Nanobody mutants against an MptE-like protein

The target is a bacterial 6-hydroxymethylpterin diphosphokinase MptE-like domain-containing protein.

Target sequence: MQKYKDRHKGQRCFIIGNGPSLRQMDLGPLNNEFTFGLNRIYLIFPKHGFSTTYFVSVNRLVIEQCSQEILALTMPRFISWYARDYLGFAPNLFYVRDPNDGTLGFSTDPGKRIWEGATVTYVAMQLAFYMGFQQVILIGVDHSFATTGVPHKVVTSTGNDPDHFDPGYFGKNFRWQLPDLEASELFYRQAKQYFEDVGREIVDATVGGKLNVFRKVEFNTLY

Starting nanobody, numbered sequentially along its chain: QVQLVETGGGLVQPGGSLRLSCTASGYKIDEDAMNWVRQAPGKGLEWLSGIGGGDGKIYYVDSVKGRFTISRDNAKNTLYLQMNSLQPDDTAVYFCARVEGPRDTSGFRIYWGQGTQVTVSS

Here is the predicted structure of the unmutated complex.
Amino acid sequence: MQKYKDRHKGQRCFIIGNGPSLRQMDLGPLNNEFTFGLNRIYLIFPKHGFSTTYFVSVNRLVIEQCSQEILALTMPRFISWYARDYLGFAPNLFYVRDPNDGTLGFSTDPGKRIWEGATVTYVAMQLAFYMGFQQVILIGVDHSFATTGVPHKVVTSTGNDPDHFDPGYFGKNFRWQLPDLEASELFYRQAKQYFEDVGREIVDATVGGKLNVFRKVEFNTLY
Amino acid sequence: QVQLVETGGGLVQPGGSLRLSCTASGYKIDEDAMNWVRQAPGKGLEWLSGIGGGDGKIYYVDSVKGRFTISRDNAKNTLYLQMNSLQPDDTAVYFCARVEGPRDTSGFRIYWGQGTQVTVSS
């Protein structure tokens, strides 16, 4: 963990959410950028000749159902500590721990703890902060879901996934949890404040996204 | 059945102090994490501080460290926020928040109090 502290001071990165808006984007330019991939982002890799610099996954159901796919990845992976019984220990496999004590914080040292918050995107923001990134650029954070219900409720998919870039993302029989979009905004505002307090920023380049926390930029203007 | 009631807000001059209280009913405050969050006029929610469930570990957002102190009195079932060196940009509605339930990526809930107004003005 310590080897990543300020490793990217002054640099920019992209955090790549998995929303359907990714289908509208040319991701080729990201091959020359530092990137964080989340959860099942690897489904996009073969189609686009693309992989991410870093990988983050903290959701129990995702890790349990996708452990072999995650173990097949080779980039540095930051995974919830509880998953150590599913994934074991391997090169470029790092565990981050949330004690799950119910506090609503932001970590400046993920080696001591992280806050999982309401979204894996928030975990990536804490890692990017620790790594010293000057600017964090969001894509694929659509902040809307067609599937409705009580936040955190476990659902079993019955067919194609309308809420992510790939219809097979959470395909038939996949178990997953409904998002808490309102809670995620509290955490996103906290991440924004931590970055801005030290002269750094998070910006949102998601095409057509519904998140109104971060300054909006057009993806095509960034390269 | 779970109720959180904040008191102790009011008007204070810059540099002044206030102590906010949050009295809980329907559960014991040492069972779950308790947090202070504020909302300034026209702004989003801002988390300030929390006491974790279980180990009681205390955390602050950097902007209030050294000025604000969170504490609790289990006998009175009451959470406190001591706010010192208040400035006009501390003007907000202050809420306490309980986070209940398993936190292993399933089912947790945030319960909010009604809020108490703090105004820092000359």
């Amino acid at each position: 963990m310590q080897k990543y502290k300020d490793r990217h001071k002054g640099q920019r990165c992209f955090i790549i959410g998995n929303g359907p808006s990714l289908r509208q984007m040319d991701l080729g330019p990201l091959n020359n950028e530092f990137t964080f991939g989340l959860n099942r982002i690897y489904l996009i890799f073969p189609k686009h000749g693309f992989s991410t610099t870093y990988f983050v996954s903290v959701n129990r159901l995702v890790i349990e159902q996708c452990s072999q796919e995650i173990l097949a990845l080779t980039m540095p992976r930051f995974i919830s500590w509880y998953a150590r019984d599913y994934l074991g220990f391997a090169p470029n496999l790092f565990y981050v721990r949330d004690p799950n004590d119910g506090t609503l914080g932001f970590s400046t040292d993920p080696g001591k703890r992280i806050w999982e918050g309401a979204t894996v995107t928030y975990v990536a923001m804490q890692l990017a902060f620790y790594m010293g990134f000057q600017q964090v650029i969001l894509i694929g954070v659509d902040h809307s879901f067609a599937t409705t219900g009580v936040p955190h409720k476990v659902v079993t998919s019955t067919g194609n996934d309308p809420d992510h870039f790939d219809p097979g993302y959470f395909g038939k029989n996949f178990r997953w949890q409904l998002p808490d979009l309102e809670a995620s905004e509290l955490f996103y505002r906290q991440a924004k404040q931590y970055f801005e307090d030290v002269g750094r920023e998070i910006v949102d380049a998601t095409v057509g996204g519904k998140l109104n926390v971060f300054r909006k930029v057009e993806f095509n203007t960034l390269y | 059945q779970v109720q959180l009631v904040e008191t102790g807000g009011g008007l204070v001059q810059p540099g002044g102090s206030l102590r906010l209280s949050c009295t809980a009913s329907g559960y014991k405050i040492d069972e779950d994490a308790m947090n202070w969050v504020r909302q300034a006029p026209g702004k989003g929610l801002e988390w300030l501080s929390g006491i974790g469930g279980g180990d009681g570990k205390i955390y602050y957002v950097d902007s209030v460290k050294g000025r604000f102190t969170i504490s609790r009195d289990n006998a009175k079932n009451t959470l406190y926020l001591q706010m010192n060196s208040l400035q006009p940009d501390d003007t907000a509605v202050y809420f306490c928040a309980r986070v209940e339930g398993p936190r292993d990526t399933s089912g947790f809930r945030i319960y909010w109090g009604q809020g108490t107004q703090v105004t820092v003005s000359s």

Every structure and outcome here is a computed view of the interface, with nothing measured at the bench.

1. Does binding survive V99Q/R103H in the nanobody's CDR3 intact? No, it is predicted to weaken sharply. At the start, V99 rests against target G102 and L104, and R103 makes a backbone hydrogen bond to target N100. The mutant cannot be placed reliably. Polar glutamine may be a poor neighbour for that leucine, though either replacement could be responsible. The start remains the working design.

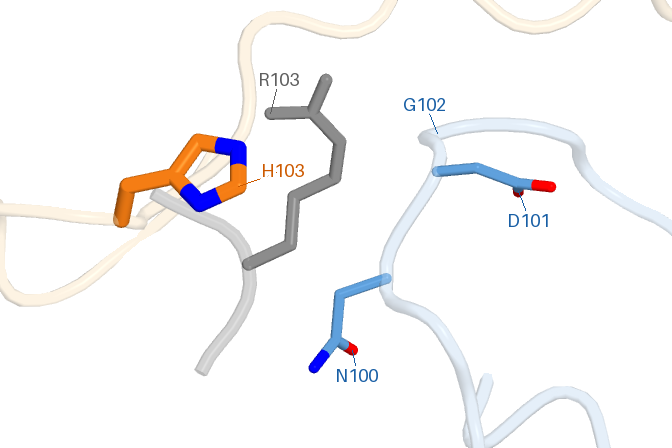
R103H laid onto the earlier pose, with the old side chain gray, the new one orange and target N100, D101 and G102 blue. Each close-up shows one of several predicted models, with close polar atoms joined by dashes; the text follows the consensus of the predictions, so the two can differ.

2. May I ask whether G101I is bad news for binding? No, it is good news: predicted binding improves. The glycine has no steady partner, whereas isoleucine lies against target N100 and G102. The added packing apparently outweighs the loss of binder T105's backbone hydrogen bond to target Q177. G101I joins the working design.

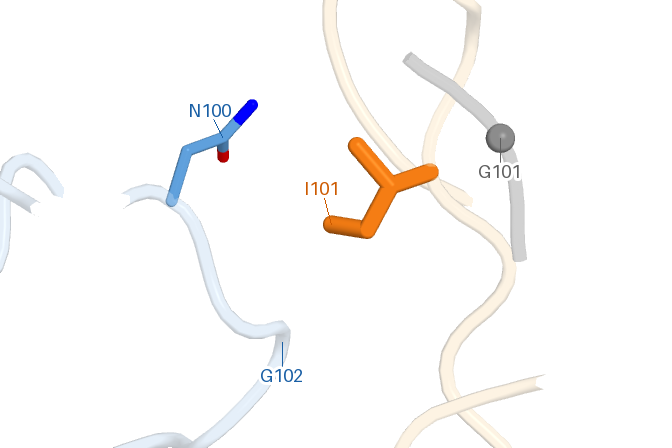
G101I beside target N100 and G102.

3. Should we consider V99I a downgrade from the working design? Yes, a large predicted downgrade. Valine's fit against target G102 and L104 gives way to an uncertain pose. Isoleucine is also hydrophobic and only one carbon larger, which suggests there is little spare room here. V99 stays.

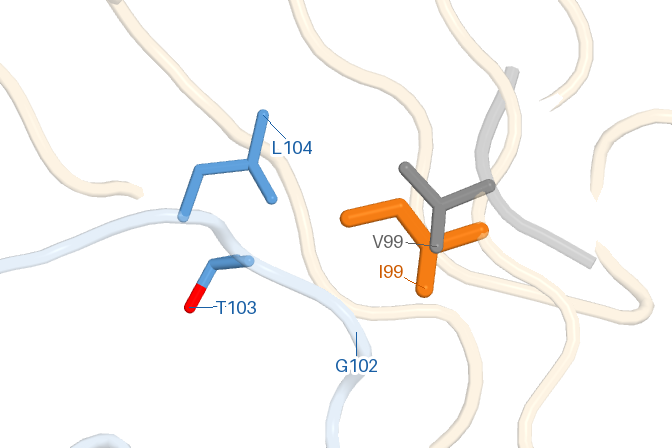
V99I beside target G102, T103 and L104.

4. Does binding come through G50S/I51V unharmed? No, it is expected to weaken greatly. Both original CDR2 residues only graze target T103, and the mutant has no dependable placement. Such light contacts do not explain so large a loss. Neither replacement is kept.

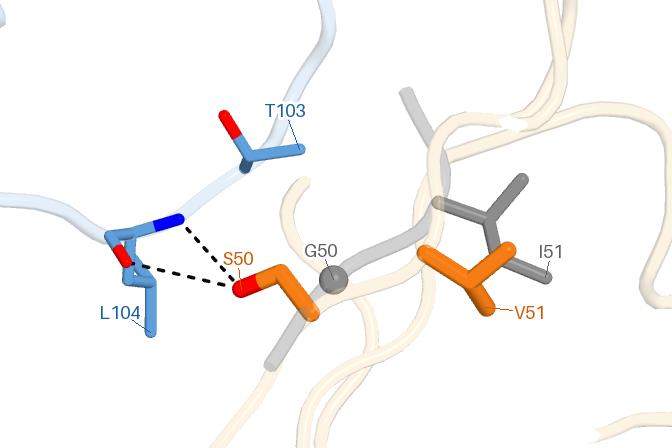
G50S/I51V near target T103 and L104.

5. Is V99W/T105Q bad news for the binder? Yes, the prediction is far worse. V99 sits against target G102 and L104, while T105 just brushes target R60 and N100; the mutant's contacts cannot be assigned. Crowding by tryptophan would agree with V99I, although T105Q may contribute. The working design stands.

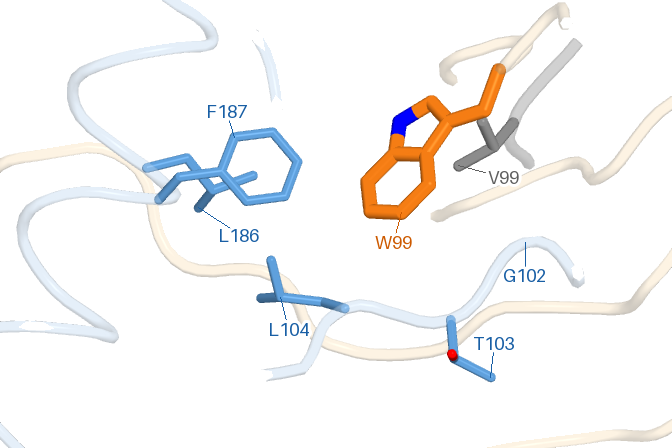
V99W with target G102, T103, L104, L186 and F187.

6. Should T105V count as a downgrade? No, it is essentially a lateral move in the prediction. Threonine's glancing contacts with target R60 and N100 become equally faint ones with target V154 and Q177. The two side chains are similar in shape, so the hydroxyl seems to matter little. We keep T105.

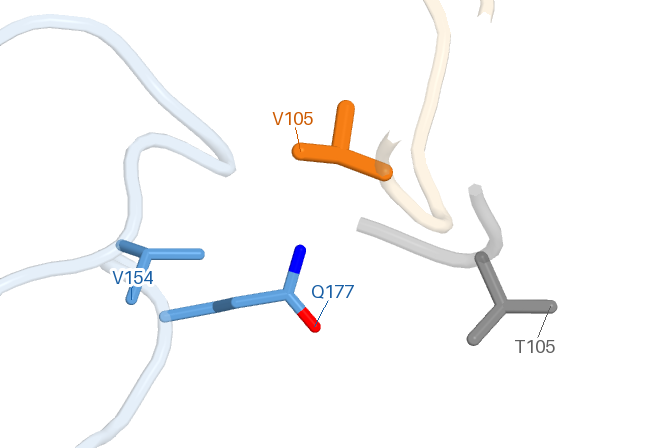
T105V near target V154 and Q177, with the old binder laid onto the new pose.

7. Does binding survive Y59K/I101T intact? No, modelled binding falls steeply. Y59 lies against target T103, R113 and W115 and hydrogen-bonds to R113, while I101 meets target N100 and G102. No trustworthy pose emerges for the mutant. Lysine removes the ring and could repel the arginine, and threonine offers less nonpolar surface, so both may hurt. Both are set aside.

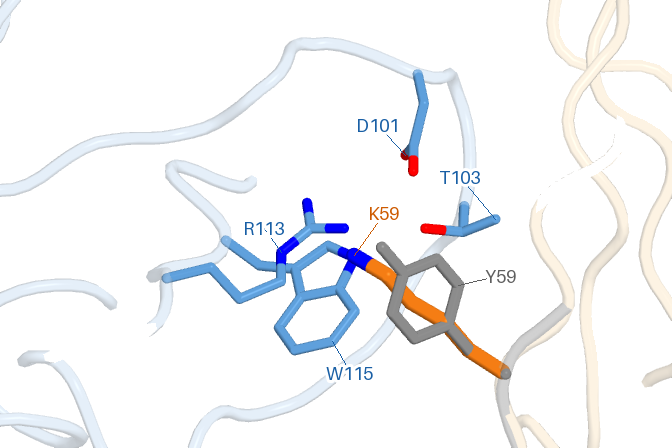
Y59K laid onto the earlier pose, with target D101, T103, R113 and W115.

8. Would you say G52A/S106G is bad news for binding? No, it is very good news, a large predicted gain. G52 only skims target D101 and T103, but alanine settles against D101. In CDR3, S106's backbone hydrogen bond to target Q177 gives way to glycine's light touch on target H152. Binder W47 loses contact with target Q190, and binder D55 no longer sits near the like-charged target D101. Better packing and less repulsion are plausible reasons, but we cannot credit either replacement alone. Both go forward.

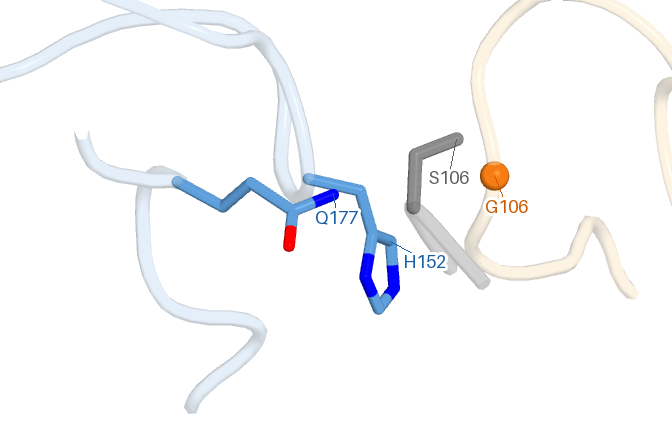
S106G with target H152 and Q177.

9. Is the D55S/P102L mutant a step down from this working design? No, it is a predicted step up. Neither position holds a steady contact with the target before or after, so the contacts leave the gain unexplained. The working design takes both replacements.

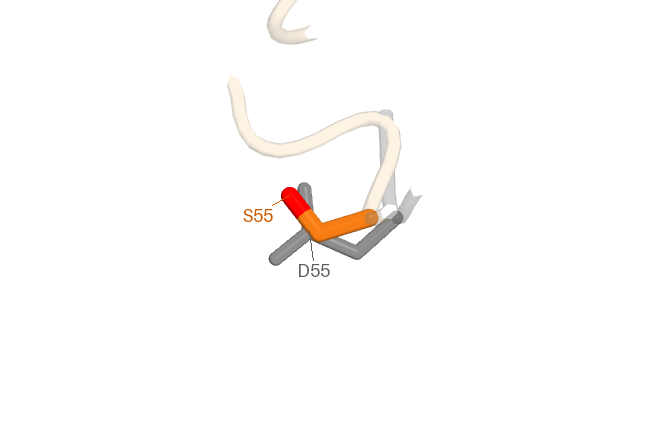
D55S, with no target residue close enough to be drawn.

10. Does binding withstand N35L/G50S? No, it is computed to weaken severely. Leucine preserves N35's packing against target L104, but its side chain cannot make the hydrogen bond to the backbone of target G102. Serine presses on target T103, which glycine only grazes, and bonds to the backbone of target L104. Elsewhere, binder L45 loses target L186, binder G53 loses its backbone bond with target D101, and binder Y59 stops packing against target R113. The new contacts apparently cannot repay these losses, and the pair is dropped.

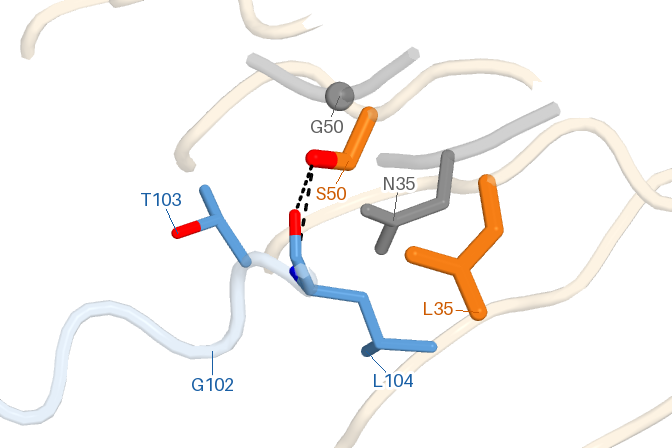
N35L/G50S with target G102, T103 and L104.

11. May I ask whether A52G/F108P spells trouble? Yes, predicted binding is far poorer. A52 rests on target D101, and F108 nestles against target H152, A183 and F187; the mutant's position is unresolved. Losing the methyl group, losing the ring or constraining CDR3 with proline could each be costly. A52 and F108 remain.

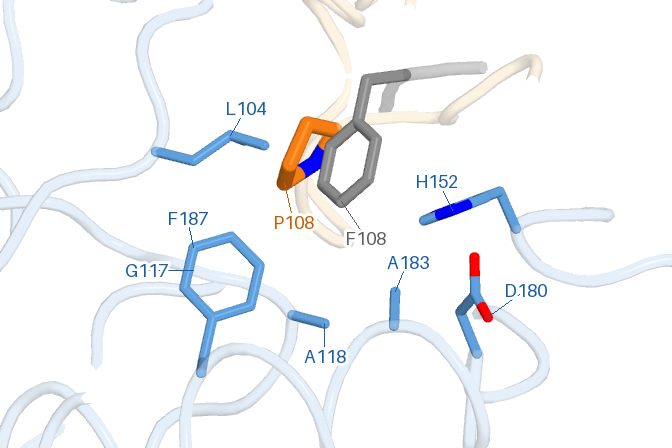
F108P among target residues including H152, A183 and F187.

12. Should N35L/I110W be considered a downgrade? Yes, a steep one by prediction. N35 bonds to the backbone of target G102 and leans on target L104, which I110 scarcely reaches. No convincing arrangement is found for the mutant. Both mutants carrying N35L fare badly, hinting that the hydrogen bond matters, but N35L is never tried alone and tryptophan's bulk may also interfere. Neither is adopted.

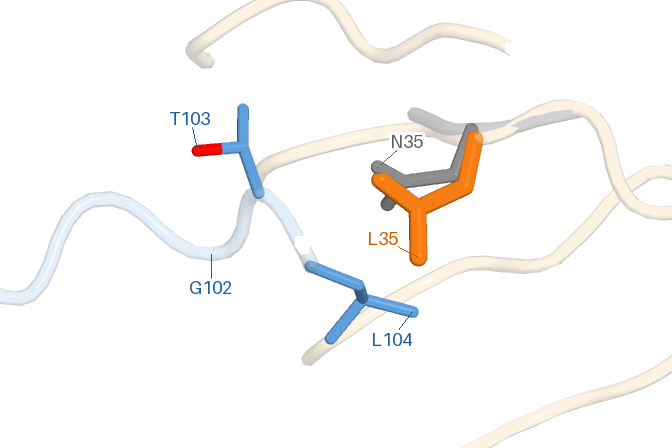
N35L laid onto the earlier pose, with target G102, T103 and L104.

13. Does binding survive Y59W/F108S intact? No, it is predicted to weaken greatly, and the pose shifts. Tryptophan meets target D101 and T103 but lacks tyrosine's hold on target R113 and W115. Serine trades F108's packing for a backbone hydrogen bond to target H152. Binder K43 and G44 now reach target Q193, and binder W47 reaches target T103, while binder A52 and G53 lose target D101 and binder V61 loses target Y194. One or both original rings probably help orient the nanobody, and both stay.

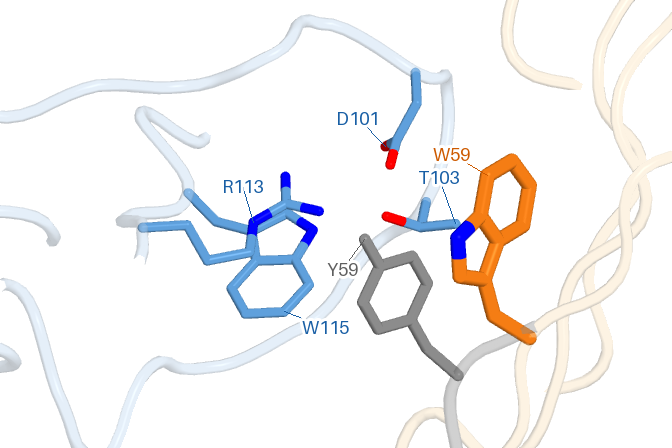
Y59W with target D101, T103, R113 and W115.

14. Is N35Y/Y59W bad news for binding? Yes, the computed outcome is much worse. N35 and Y59 hydrogen-bond to target G102 and R113 respectively, and the mutant cannot be docked with any certainty. Larger side chains may disrupt those bonds or crowd the target loop, though we cannot separate their effects. The working design is unchanged.

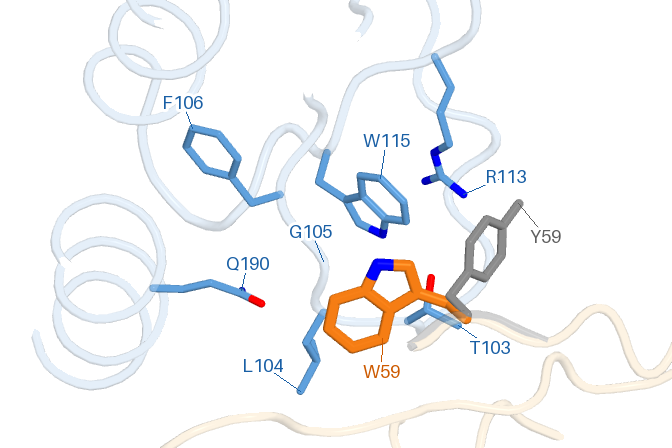
Y59W laid onto the earlier pose, with target residues including T103, R113 and W115.

The best design carries G52A/D55S/G101I/P102L/S106G and is predicted to bind far better than the start, with a confidently modelled interface.

Final sequence: QVQLVETGGGLVQPGGSLRLSCTASGYKIDEDAMNWVRQAPGKGLEWLSGIAGGSGKIYYVDSVKGRFTISRDNAKNTLYLQMNSLQPDDTAVYFCARVEILRDTGGFRIYWGQGTQVTVSS

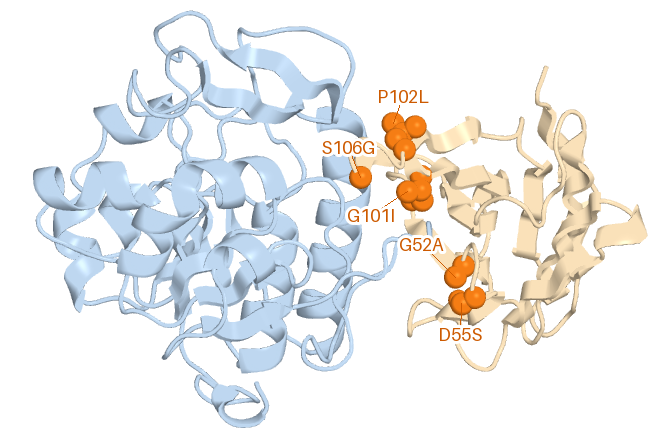
The final complex, with the target pale blue, the binder pale orange and side chains that differ from the start as orange spheres.

What, then, does this target want? The predictions favor a close fit around its loop from N100 to G105. On the binder, that means small alanines at 33 and 52, a compact valine at 99, and larger hydrophobic side chains at W47 and I101, with N35 and the G53 backbone supplying hydrogen bonds to the loop's backbone.

Around this centre, they favor tyrosine at binder position 59, offering a ring and a hydroxyl beside target R113 and W115, and phenylalanine at 108 against target H152, A183 and F187. The framework meets helical residues, with binder L45 on target L186 and binder V61 and D62 on target Y194. Binder T105 again makes its backbone bond to target Q177, though valine is tolerated there in an earlier design. Binder S55, L102 and G106 belong to favored pairs, with their individual roles unclear.

The predictions disfavor enlarging binder V99, even modestly. With less certainty, because the replacements come in pairs, they also caution against serine at binder position 50 and against giving up N35, Y59 or F108.